# Substitutions in a minibinder against cytochrome c

The target was cytochrome c.

Target sequence: MHKITRLIITGSCAALLSANALAESVGMPNTMPKSYTAECASCHIPYAPGLLPSKSWLGIMHSLDKHYGTDASIDAQSVTEISAWLDKYSSGSRKFSEVSPDYRISSSAWFARKHREVRKDVWLRTAIKSRANCSACHKQAAQGDFDEDNVRIPK

Starting binder sequence: SEIERAIDRLIAVQRELRPRLSPEVAAAVAALLAAIEEARAAGEDPRRPVGSLERLLRRARHVIEHGPV

Predicted starting complex, target first:
Amino acid sequence: MHKITRLIITGSCAALLSANALAESVGMPNTMPKSYTAECASCHIPYAPGLLPSKSWLGIMHSLDKHYGTDASIDAQSVTEISAWLDKYSSGSRKFSEVSPDYRISSSAWFARKHREVRKDVWLRTAIKSRANCSACHKQAAQGDFDEDNVRIPK
Amino acid sequence: SEIERAIDRLIAVQRELRPRLSPEVAAAVAALLAAIEEARAAGEDPRRPVGSLERLLRRARHVIEHGPV
Repeated sequence: MHKITRLIITGSCAALLSANALAESVGMPNTMPKSYTAECASCHIPYAPGLLPSKSWLGIMHSLDKHYGTDASIDAQSVTEISAWLDKYSSGSRKFSEVSPDYRISSSAWFARKHREVRKDVWLRTAIKSRANCSACHKQAAQGDFDEDNVRIPK
Repeated sequence: SEIERAIDRLIAVQRELRPRLSPEVAAAVAALLAAIEEARAAGEDPRRPVGSLERLLRRARHVIEHGPV
């Protein structure tokens, strides 16, 4: 007498691997002006243009004397060159279409959503200190890589 | 000359800061030094890239000393 035990495989195929989209990495245009690196990368990395819409970039570039508590004024020729490049490569995506308060990347709704699990005290760590310090956790932020699989939060 | 003294001072400052510069800032410093040399070799006024280098090094020193902003 053969008793066939019915194996009930309750396979939870809950391994829904969202293809972590290349949309988390906005890239960096290969035509970055030397003036952008020279003038916009001393206090933070040179942010990828695809992180903000054109209106936000131009708002930033027209208010550099009041750049989030710092006077980041530069020469007029550099303003012209950098503004044209930021406009050309600014976001065309719905994800990065918000004109955030004060044009600030870290004041956008998408930034708040993506970083909701980072406790307030973590932002105060000496290795971080600022929501603008993307490269503290995103090692390839200067290349536009914000993939959460590549995140390291310094202690 | 005044501009040549400014260039010499900025070269000394960037040598002092070099071990602590981020890769992005270090690349920008190198590009500005090259632009200054190109302007001088062509007999052109280097004051624009000199001004950019001064701002860059002043701001980079501030971040090194006080942390990111």

All structures here were computed models of target and binder together, and every binding outcome was a prediction from them, not a measurement.

## Round 1: Arg55Tyr

Arg55Tyr, in the binder's third helix, was predicted to destabilize the complex severely. In the parent, Arg55 formed salt bridges with the target's Glu39 and Asp75 and lay against its Ile74. With tyrosine there, the binder could not be placed reliably. A neutral, rigid ring was probably a poor substitute for a flexible cation between carboxylates. The starting design remained the parent.

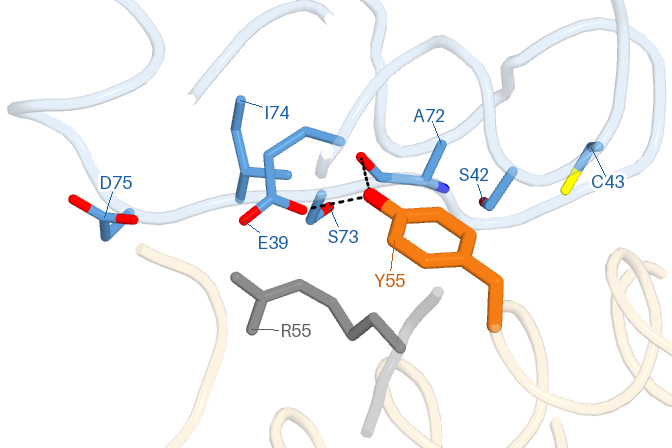
Arg55Tyr, with the old side chain in gray, the new one in orange and target residues, including Glu39, Ile74 and Asp75, in blue. Dashes in these pictures mark polar contacts in a single prediction; the text counts only contacts that most of the models share.

## Round 2: Glu24Asn and Arg55Lys

The pairing of Glu24Asn in helix 2 with Arg55Lys scored far below the parent and was dropped. Glu24 had rested against the target's Pro46 and Ala142, but the variant had no dependable binding mode to compare. Lysine kept the charge at position 55 while giving up arginine's reach and its broad hydrogen-bonding guanidinium group. That may have mattered, although the two effects could not be separated.

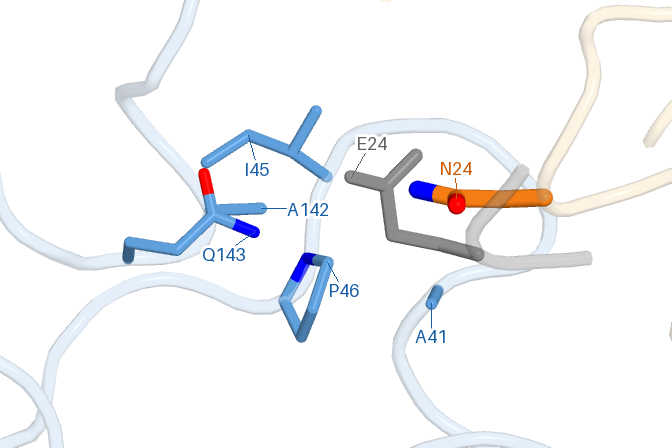
Glu24Asn beside target residues Ala41, Pro46 and Ala142.

## Round 3: Ser52Thr and Leu56Pro

Ser52Thr and Leu56Pro, a turn apart in helix 3, were predicted to impair binding greatly and were not kept. Ser52 had hydrogen-bonded to the target's Glu39, and Leu56 had leaned on its Ser42; afterwards no convincing complex emerged. Proline was the likelier culprit, since it lacks the amide hydrogen that a helix needs, but threonine's branched side chain could also have contributed.

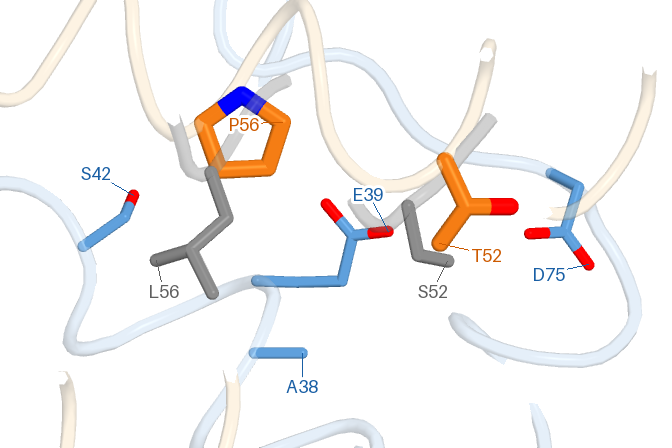
Ser52Thr and Leu56Pro with target residues Ala38, Glu39, Ser42 and Asp75.

## Round 4: Ala31Asp and Val69Ile

Ala31Asp in helix 2 and Val69Ile at the C-terminus were together predicted to stabilize the complex. Ala31 had only grazed the target's Lys34, whereas aspartate lay against it and formed a salt bridge. Ile69 kept valine's contact with the target's Cys43 but not its backbone hydrogen bond to Ser130. Elsewhere, binder Glu24 lost touch with target Ala142, and binder Leu56 with target Ser42.

The new charge pair was the most plausible source of the gain, though neither substitution was tried alone. Both were carried into the new parent.

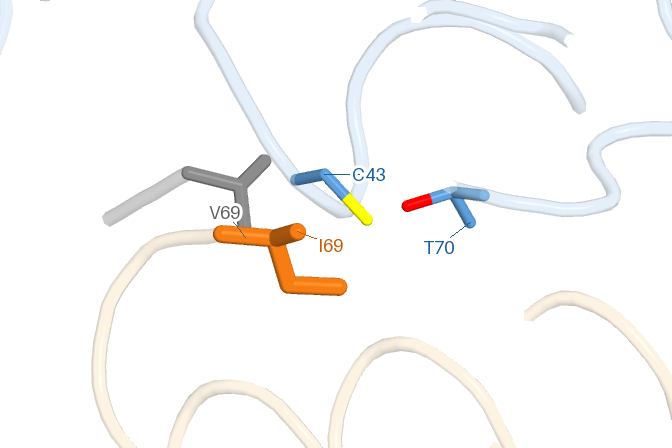
Val69Ile next to the target's Cys43 and Thr70.

## Round 5: Glu54Asp

With Glu54Asp in helix 3, the design scored about level with the parent, which was retained. Although it sat next to Arg55 in the binder, neither glutamate nor aspartate made a lasting contact with the target. Successive helical residues point roughly 100 degrees apart, so an interface residue's neighbor can have little to do with binding.

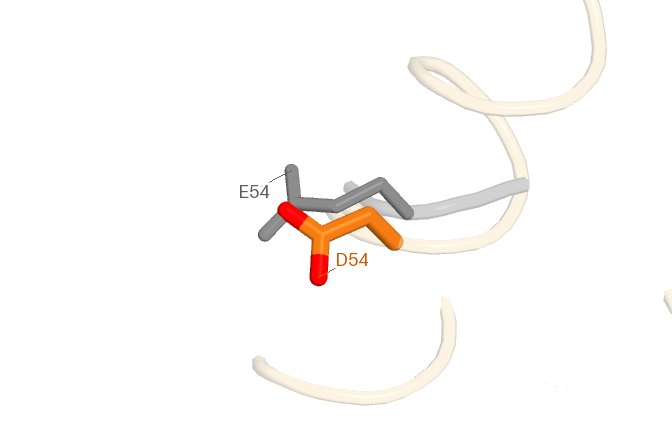
Glu54Asp, with no target residue near enough to draw.

## Round 6: Asp31Pro and Arg55Lys

Combining Asp31Pro with Arg55Lys was predicted to destabilize the complex badly, and the parent stood. The models gave no trustworthy placement of the binder. Proline removed the carboxylate that had paired with the target's Lys34 and may have distorted helix 2, while lysine shortened the side chain that had bridged the target's Glu39 and Asp75. Once again, lysine's own share of the loss was unknown.

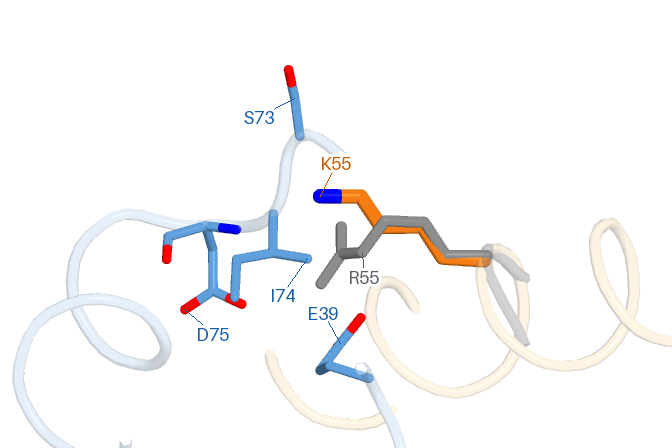
Arg55Lys laid onto the parent's pose, near target residues Glu39, Ile74 and Asp75.

## Round 7: Val13Ala

Val13Ala, in helix 1, was predicted to improve binding and was carried forward. Neither valine nor alanine touched the target consistently. The differences appeared at the binder's tail, where Pro68 gained a contact with the target's Asn133 and the Ile69 backbone formed a hydrogen bond to its Ser130. A smaller side chain may have let the helices settle differently, but the contacts did not show how the effect reached the tail.

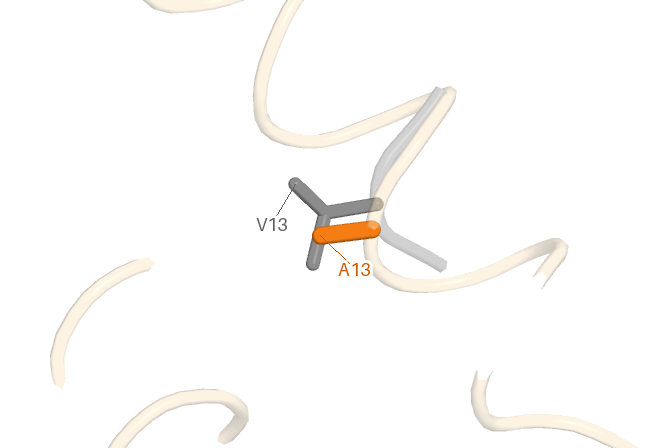
Val13Ala, with no target residue within drawing distance.

## Round 8: Leu32Phe and Arg55Met

A variant carrying Leu32Phe in helix 2 and Arg55Met scored far below the parent and was discarded. It had no well-defined position on the target. Leu32 had only brushed the target's Ala38, and phenylalanine added bulk there. Methionine could in principle mimic arginine's aliphatic stem against the target's Ile74, but offered no charge to Glu39 or Asp75. That seemed the likelier problem, though crowding by the ring could not be excluded.

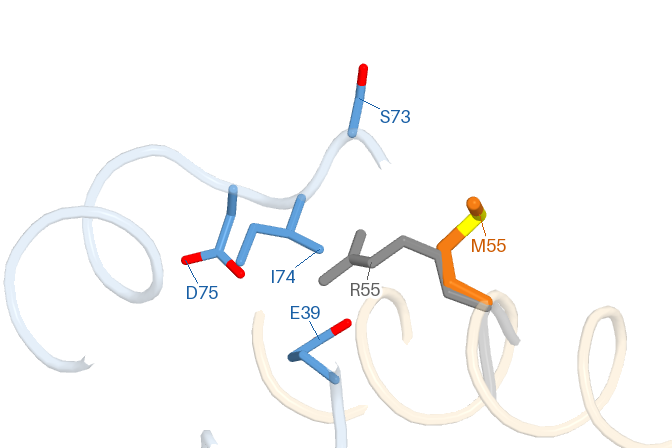
Arg55Met superposed on the parent's pose, with the target's Glu39, Ile74 and Asp75.

## Round 9: Ile69Arg

Ile69Arg was predicted to impair binding, so isoleucine stayed. The hydrogen bond to the target's Ser130 survived, as a main-chain interaction can, but the packing against its Cys43 disappeared. A compact hydrophobic side chain apparently suited this spot better than a long, charged one.

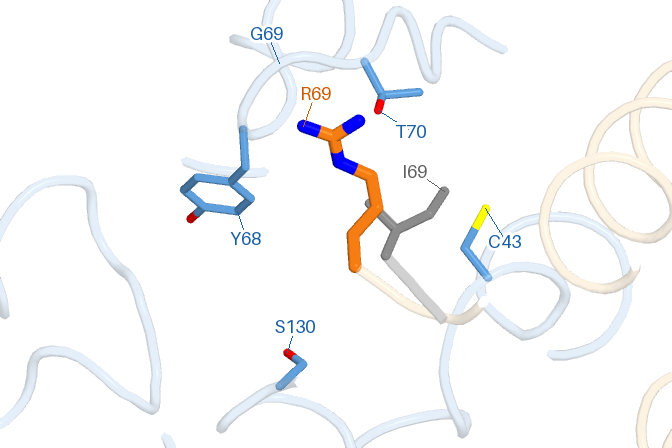
Ile69Arg among target residues Cys43, Thr70 and Ser130.

## Round 10: Ser52Ala and Leu56Ala

Ser52Ala with Leu56Ala scored below the parent and was set aside. Without the hydroxyl, position 52 lost its hydrogen bond to the target's Glu39 and kept only a glancing contact. Ala56 made a backbone hydrogen bond to the target's Ser42 in place of leucine's packing. Binder Arg48 and Arg59 gained packing against target Asp75 and Cys43, respectively, but this evidently did not compensate. Either truncation, or both, could have caused the decline.

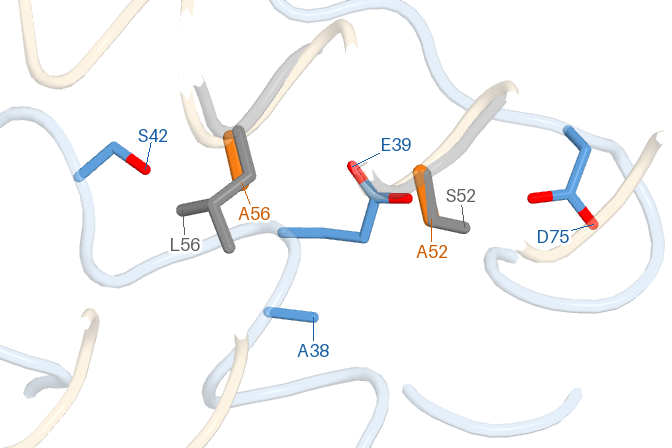
Ser52Ala and Leu56Ala with the target's Ala38, Glu39 and Ser42.

## Round 11: Arg48Phe and Arg59Asn

Arg48Phe and Arg59Asn, both in helix 3, were predicted to destabilize the complex sharply and went no further. Arg48 had formed salt bridges with the target's Asp75 and Glu81, hydrogen-bonded to Ser78 and lain along Gln77. Arg59 had paired with the target's Glu39, touched Ala72 and hydrogen-bonded to the backbone of Asp71 and Ser73. The variant could not be positioned with confidence, probably because so much positive charge had gone from opposite an acidic surface. The cost of each substitution was unresolved.

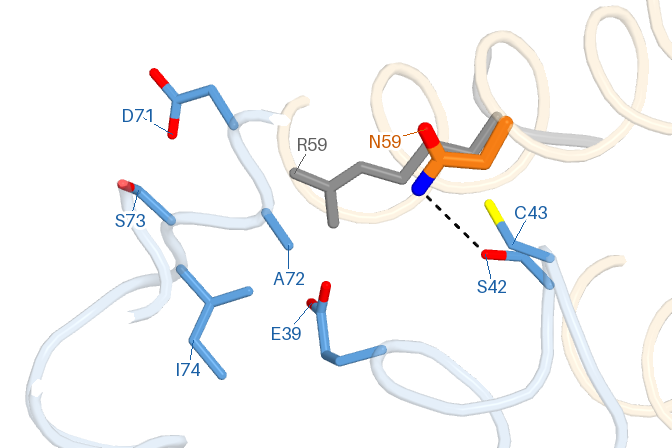
Arg59Asn with target residues Glu39, Asp71, Ala72 and Ser73.

## Round 12: Arg55His and Pro68Tyr

Arg55His, together with Pro68Tyr in the tail, was predicted to impair binding severely, leaving the parent in place. No reliable arrangement of the complex was found. Histidine is short and mostly neutral, so it was unlikely to span the target's Glu39 and Asp75. Pro68 had nestled against the target's Lys129 and Asn133, and a bulky tyrosine with a freer backbone may have added to the loss.

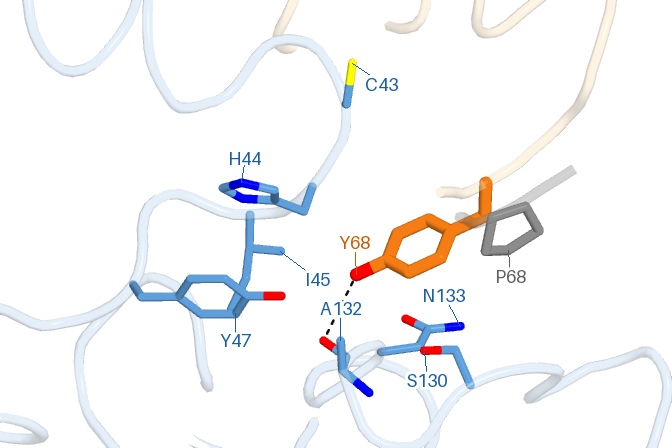
Pro68Tyr near target residues Cys43, Ser130 and Asn133.

## Round 13: Arg59Phe and Ile69Tyr

The aromatic pair Arg59Phe and Ile69Tyr scored far below the parent and was not adopted. Its placement was too uncertain for new contacts to be read. Phenylalanine could not donate arginine's hydrogen bonds to the target backbone at Asp71 and Ser73, and tyrosine may have been too large for isoleucine's place beside the target's Cys43. Either could have contributed.

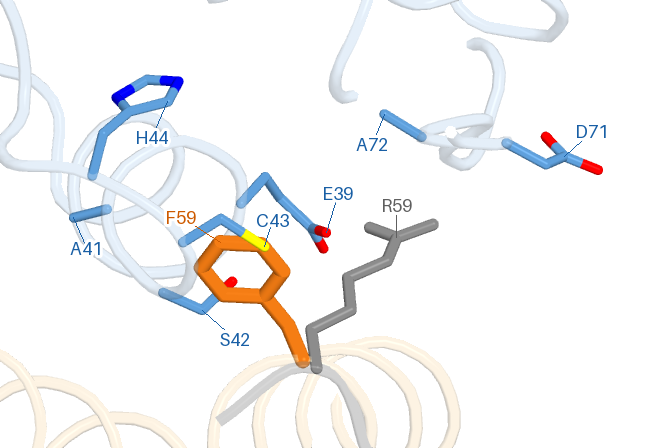
Arg59Phe laid onto the parent's pose, with the target's Glu39, Cys43, Asp71 and Ala72.

## Round 14: Arg18Ala

Arg18Ala, in helix 1, left predicted binding essentially unchanged, and the parent was kept. Neither residue had a persistent contact with the target. Since this charge could go at no apparent cost, the helix 3 arginines probably mattered through their particular partners more than through the binder's net charge.

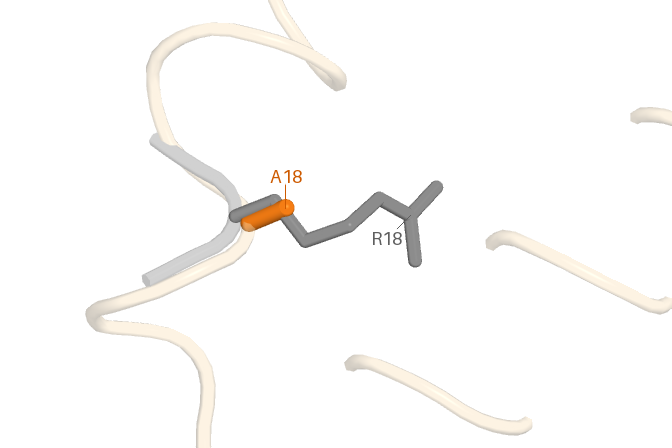
Arg18Ala, with no target residue close enough to appear.

## Round 15: Arg55Gln

On its own, Arg55Gln was predicted to destabilize the complex greatly, so arginine was retained. The binder no longer had a settled position on the target. Glutamine can donate hydrogen bonds, but it is shorter and uncharged and cannot form salt bridges with the target's Glu39 and Asp75. Polarity alone seemed insufficient here.

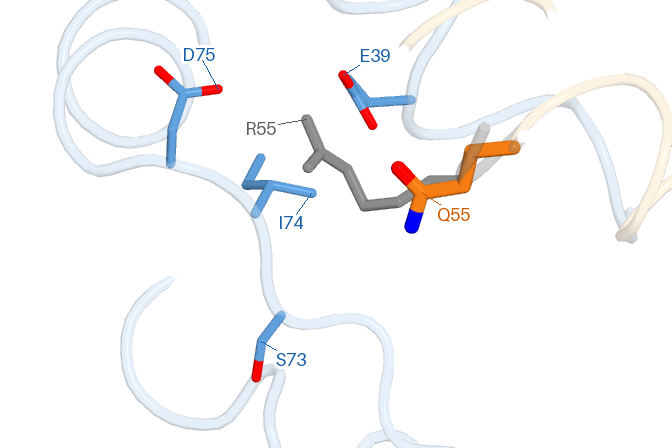
Arg55Gln beside the target's Glu39, Ser73, Ile74 and Asp75.

## Round 16: Ser22Pro and Glu24Ile

Ser22Pro, in the loop before helix 2, and Glu24Ile together scored above the parent, and both were carried forward. Position 22 made no regular target contact before or after. Glu24 had touched the target's Pro46 and Ala142, whereas Ile24 lay against Pro46 and Thr37. Binder Val25 gained a contact with target Ala41, and binder His66 a backbone hydrogen bond to target Lys129, while binder Ala28 lost its contact with target Ala38.

Isoleucine plausibly matched this largely nonpolar patch better than a carboxylate did, and proline may have stiffened the entry into the helix. The gain could not be assigned to either alone.

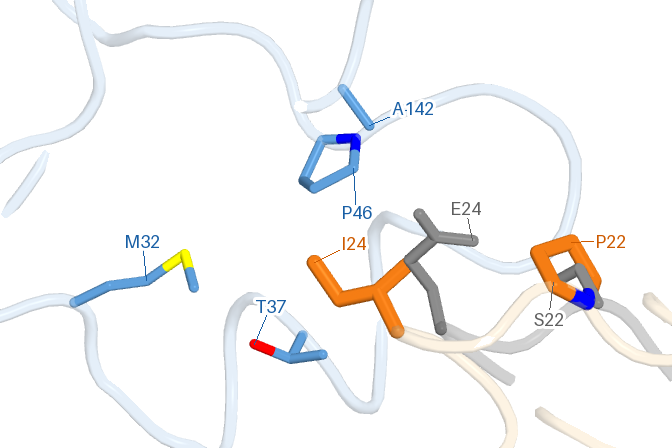
Ser22Pro and Glu24Ile with target residues Met32, Thr37, Pro46 and Ala142.

## Round 17: Arg59Ile and Ile69Leu

Arg59Ile plus Ile69Leu was predicted to impair binding heavily and was dropped. In the parent, Arg59 still held the target backbone at Asp71 and Ser73, while Ile69 contributed only its backbone hydrogen bond to the target's Ser130. The variant gave no credible docked structure. Losing arginine's hydrogen bonds looked more serious than exchanging isoleucine for its isomer, but this round did not isolate it.

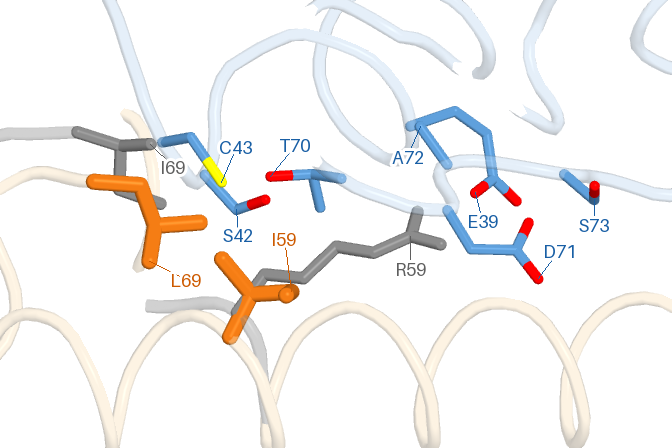
Arg59Ile and Ile69Leu with the target's Cys43, Thr70, Asp71 and Ser73.

## Round 18: Arg59Asp

Arg59Asp scored below the parent and was not kept. Aspartate hydrogen-bonded to the target's Ser42 and touched Cys43, replacing arginine's contacts with Asp71, Ala72 and Ser73. Binder Val25 also lost its contact with target Ala41. Giving up the target loop probably cost more than the new contacts returned. Even so, this charge reversal was milder than the paired substitutions involving position 59, a reason not to blame those wholly on the missing arginine.

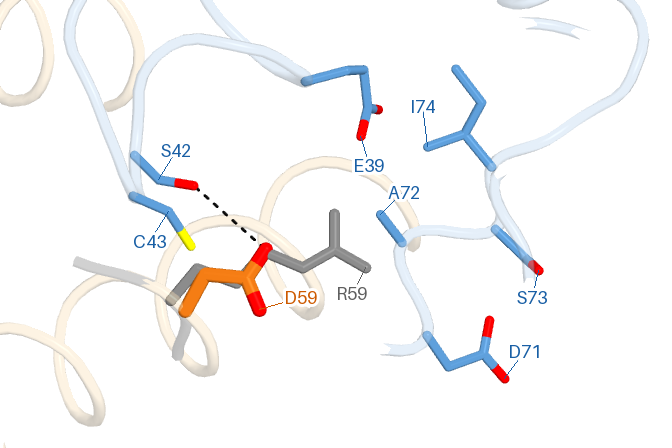
Arg59Asp among target residues Ser42, Cys43, Asp71 and Ser73.

## Round 19: Arg55Gln and Ala60His

Arg55Gln with Ala60His, also in helix 3, was predicted to destabilize the complex severely, and the parent stood. Ala60 had just skimmed the target's Ser42; histidine's contacts were unknown because the binder's placement was unreliable. Arg55Gln alone had already caused a large loss, presumably by removing the salt bridges to the target's Glu39 and Asp75, so little could be learned about position 60.

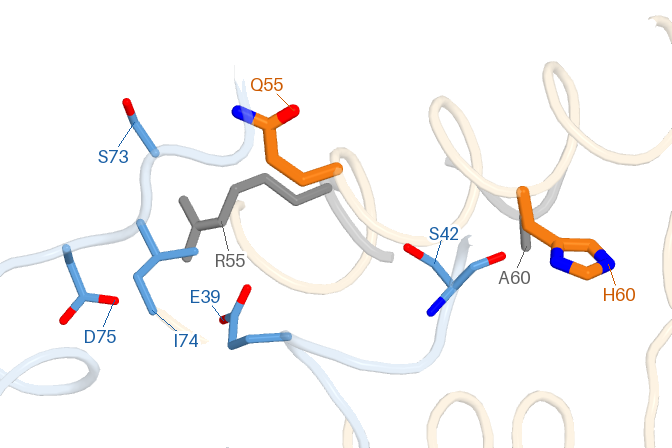
Arg55Gln and Ala60His with the target's Glu39, Ser42 and Asp75.

## The final design and what the target favored

The best design came from round 16 and scored far above the start. It carried Val13Ala, Ser22Pro, Glu24Ile, Ala31Asp and Val69Ile, and its interface was modeled with confidence.

Final binder sequence: SEIERAIDRLIAAQRELRPRLPPIVAAAVADLLAAIEEARAAGEDPRRPVGSLERLLRRARHVIEHGPI

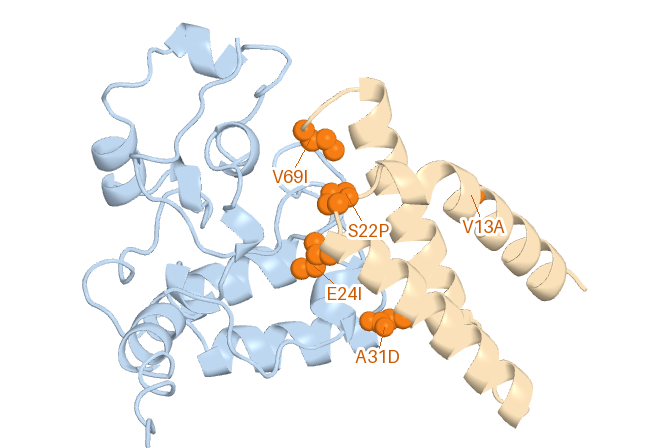
The whole final complex, with the target in pale blue, the binder in pale orange and the side chains that differ from the start as orange spheres.

Above all, the predictions favored arginines along binder helix 3, facing the target's acidic surface. The evidence was strongest for Arg55, between target Glu39 and Asp75: every variant that replaced it scored far lower, including tyrosine and glutamine alone. Arg59, reaching the target backbone at Asp71 and Ser73, was preferred to aspartate. Arg48 engaged target Asp75 and Glu81, though it was never changed alone. Between them, the binder's Ser52 and Leu56, a small hydrogen-bond donor and a hydrophobic side chain, were favored as a pair.

On helix 2, the favored designs put nonpolar Ile24, Val25, Ala28 and Leu32 against the target's Thr37, Ala38, Ala41 and Pro46, and an acidic Asp31 opposite its Lys34. In the binder's tail they kept Pro68 against target Lys129 and Asn133, with isoleucine preferred to arginine at position 69. Away from the interface, alanine at binder position 13 improved predicted binding, while the substitutions at 18 and 54 made little difference.

The predictions argued against removing the interface arginines and, less certainly because those substitutions came in pairs, against prolines within the binder's helices or aromatic bulk at its positions 32, 68 and 69.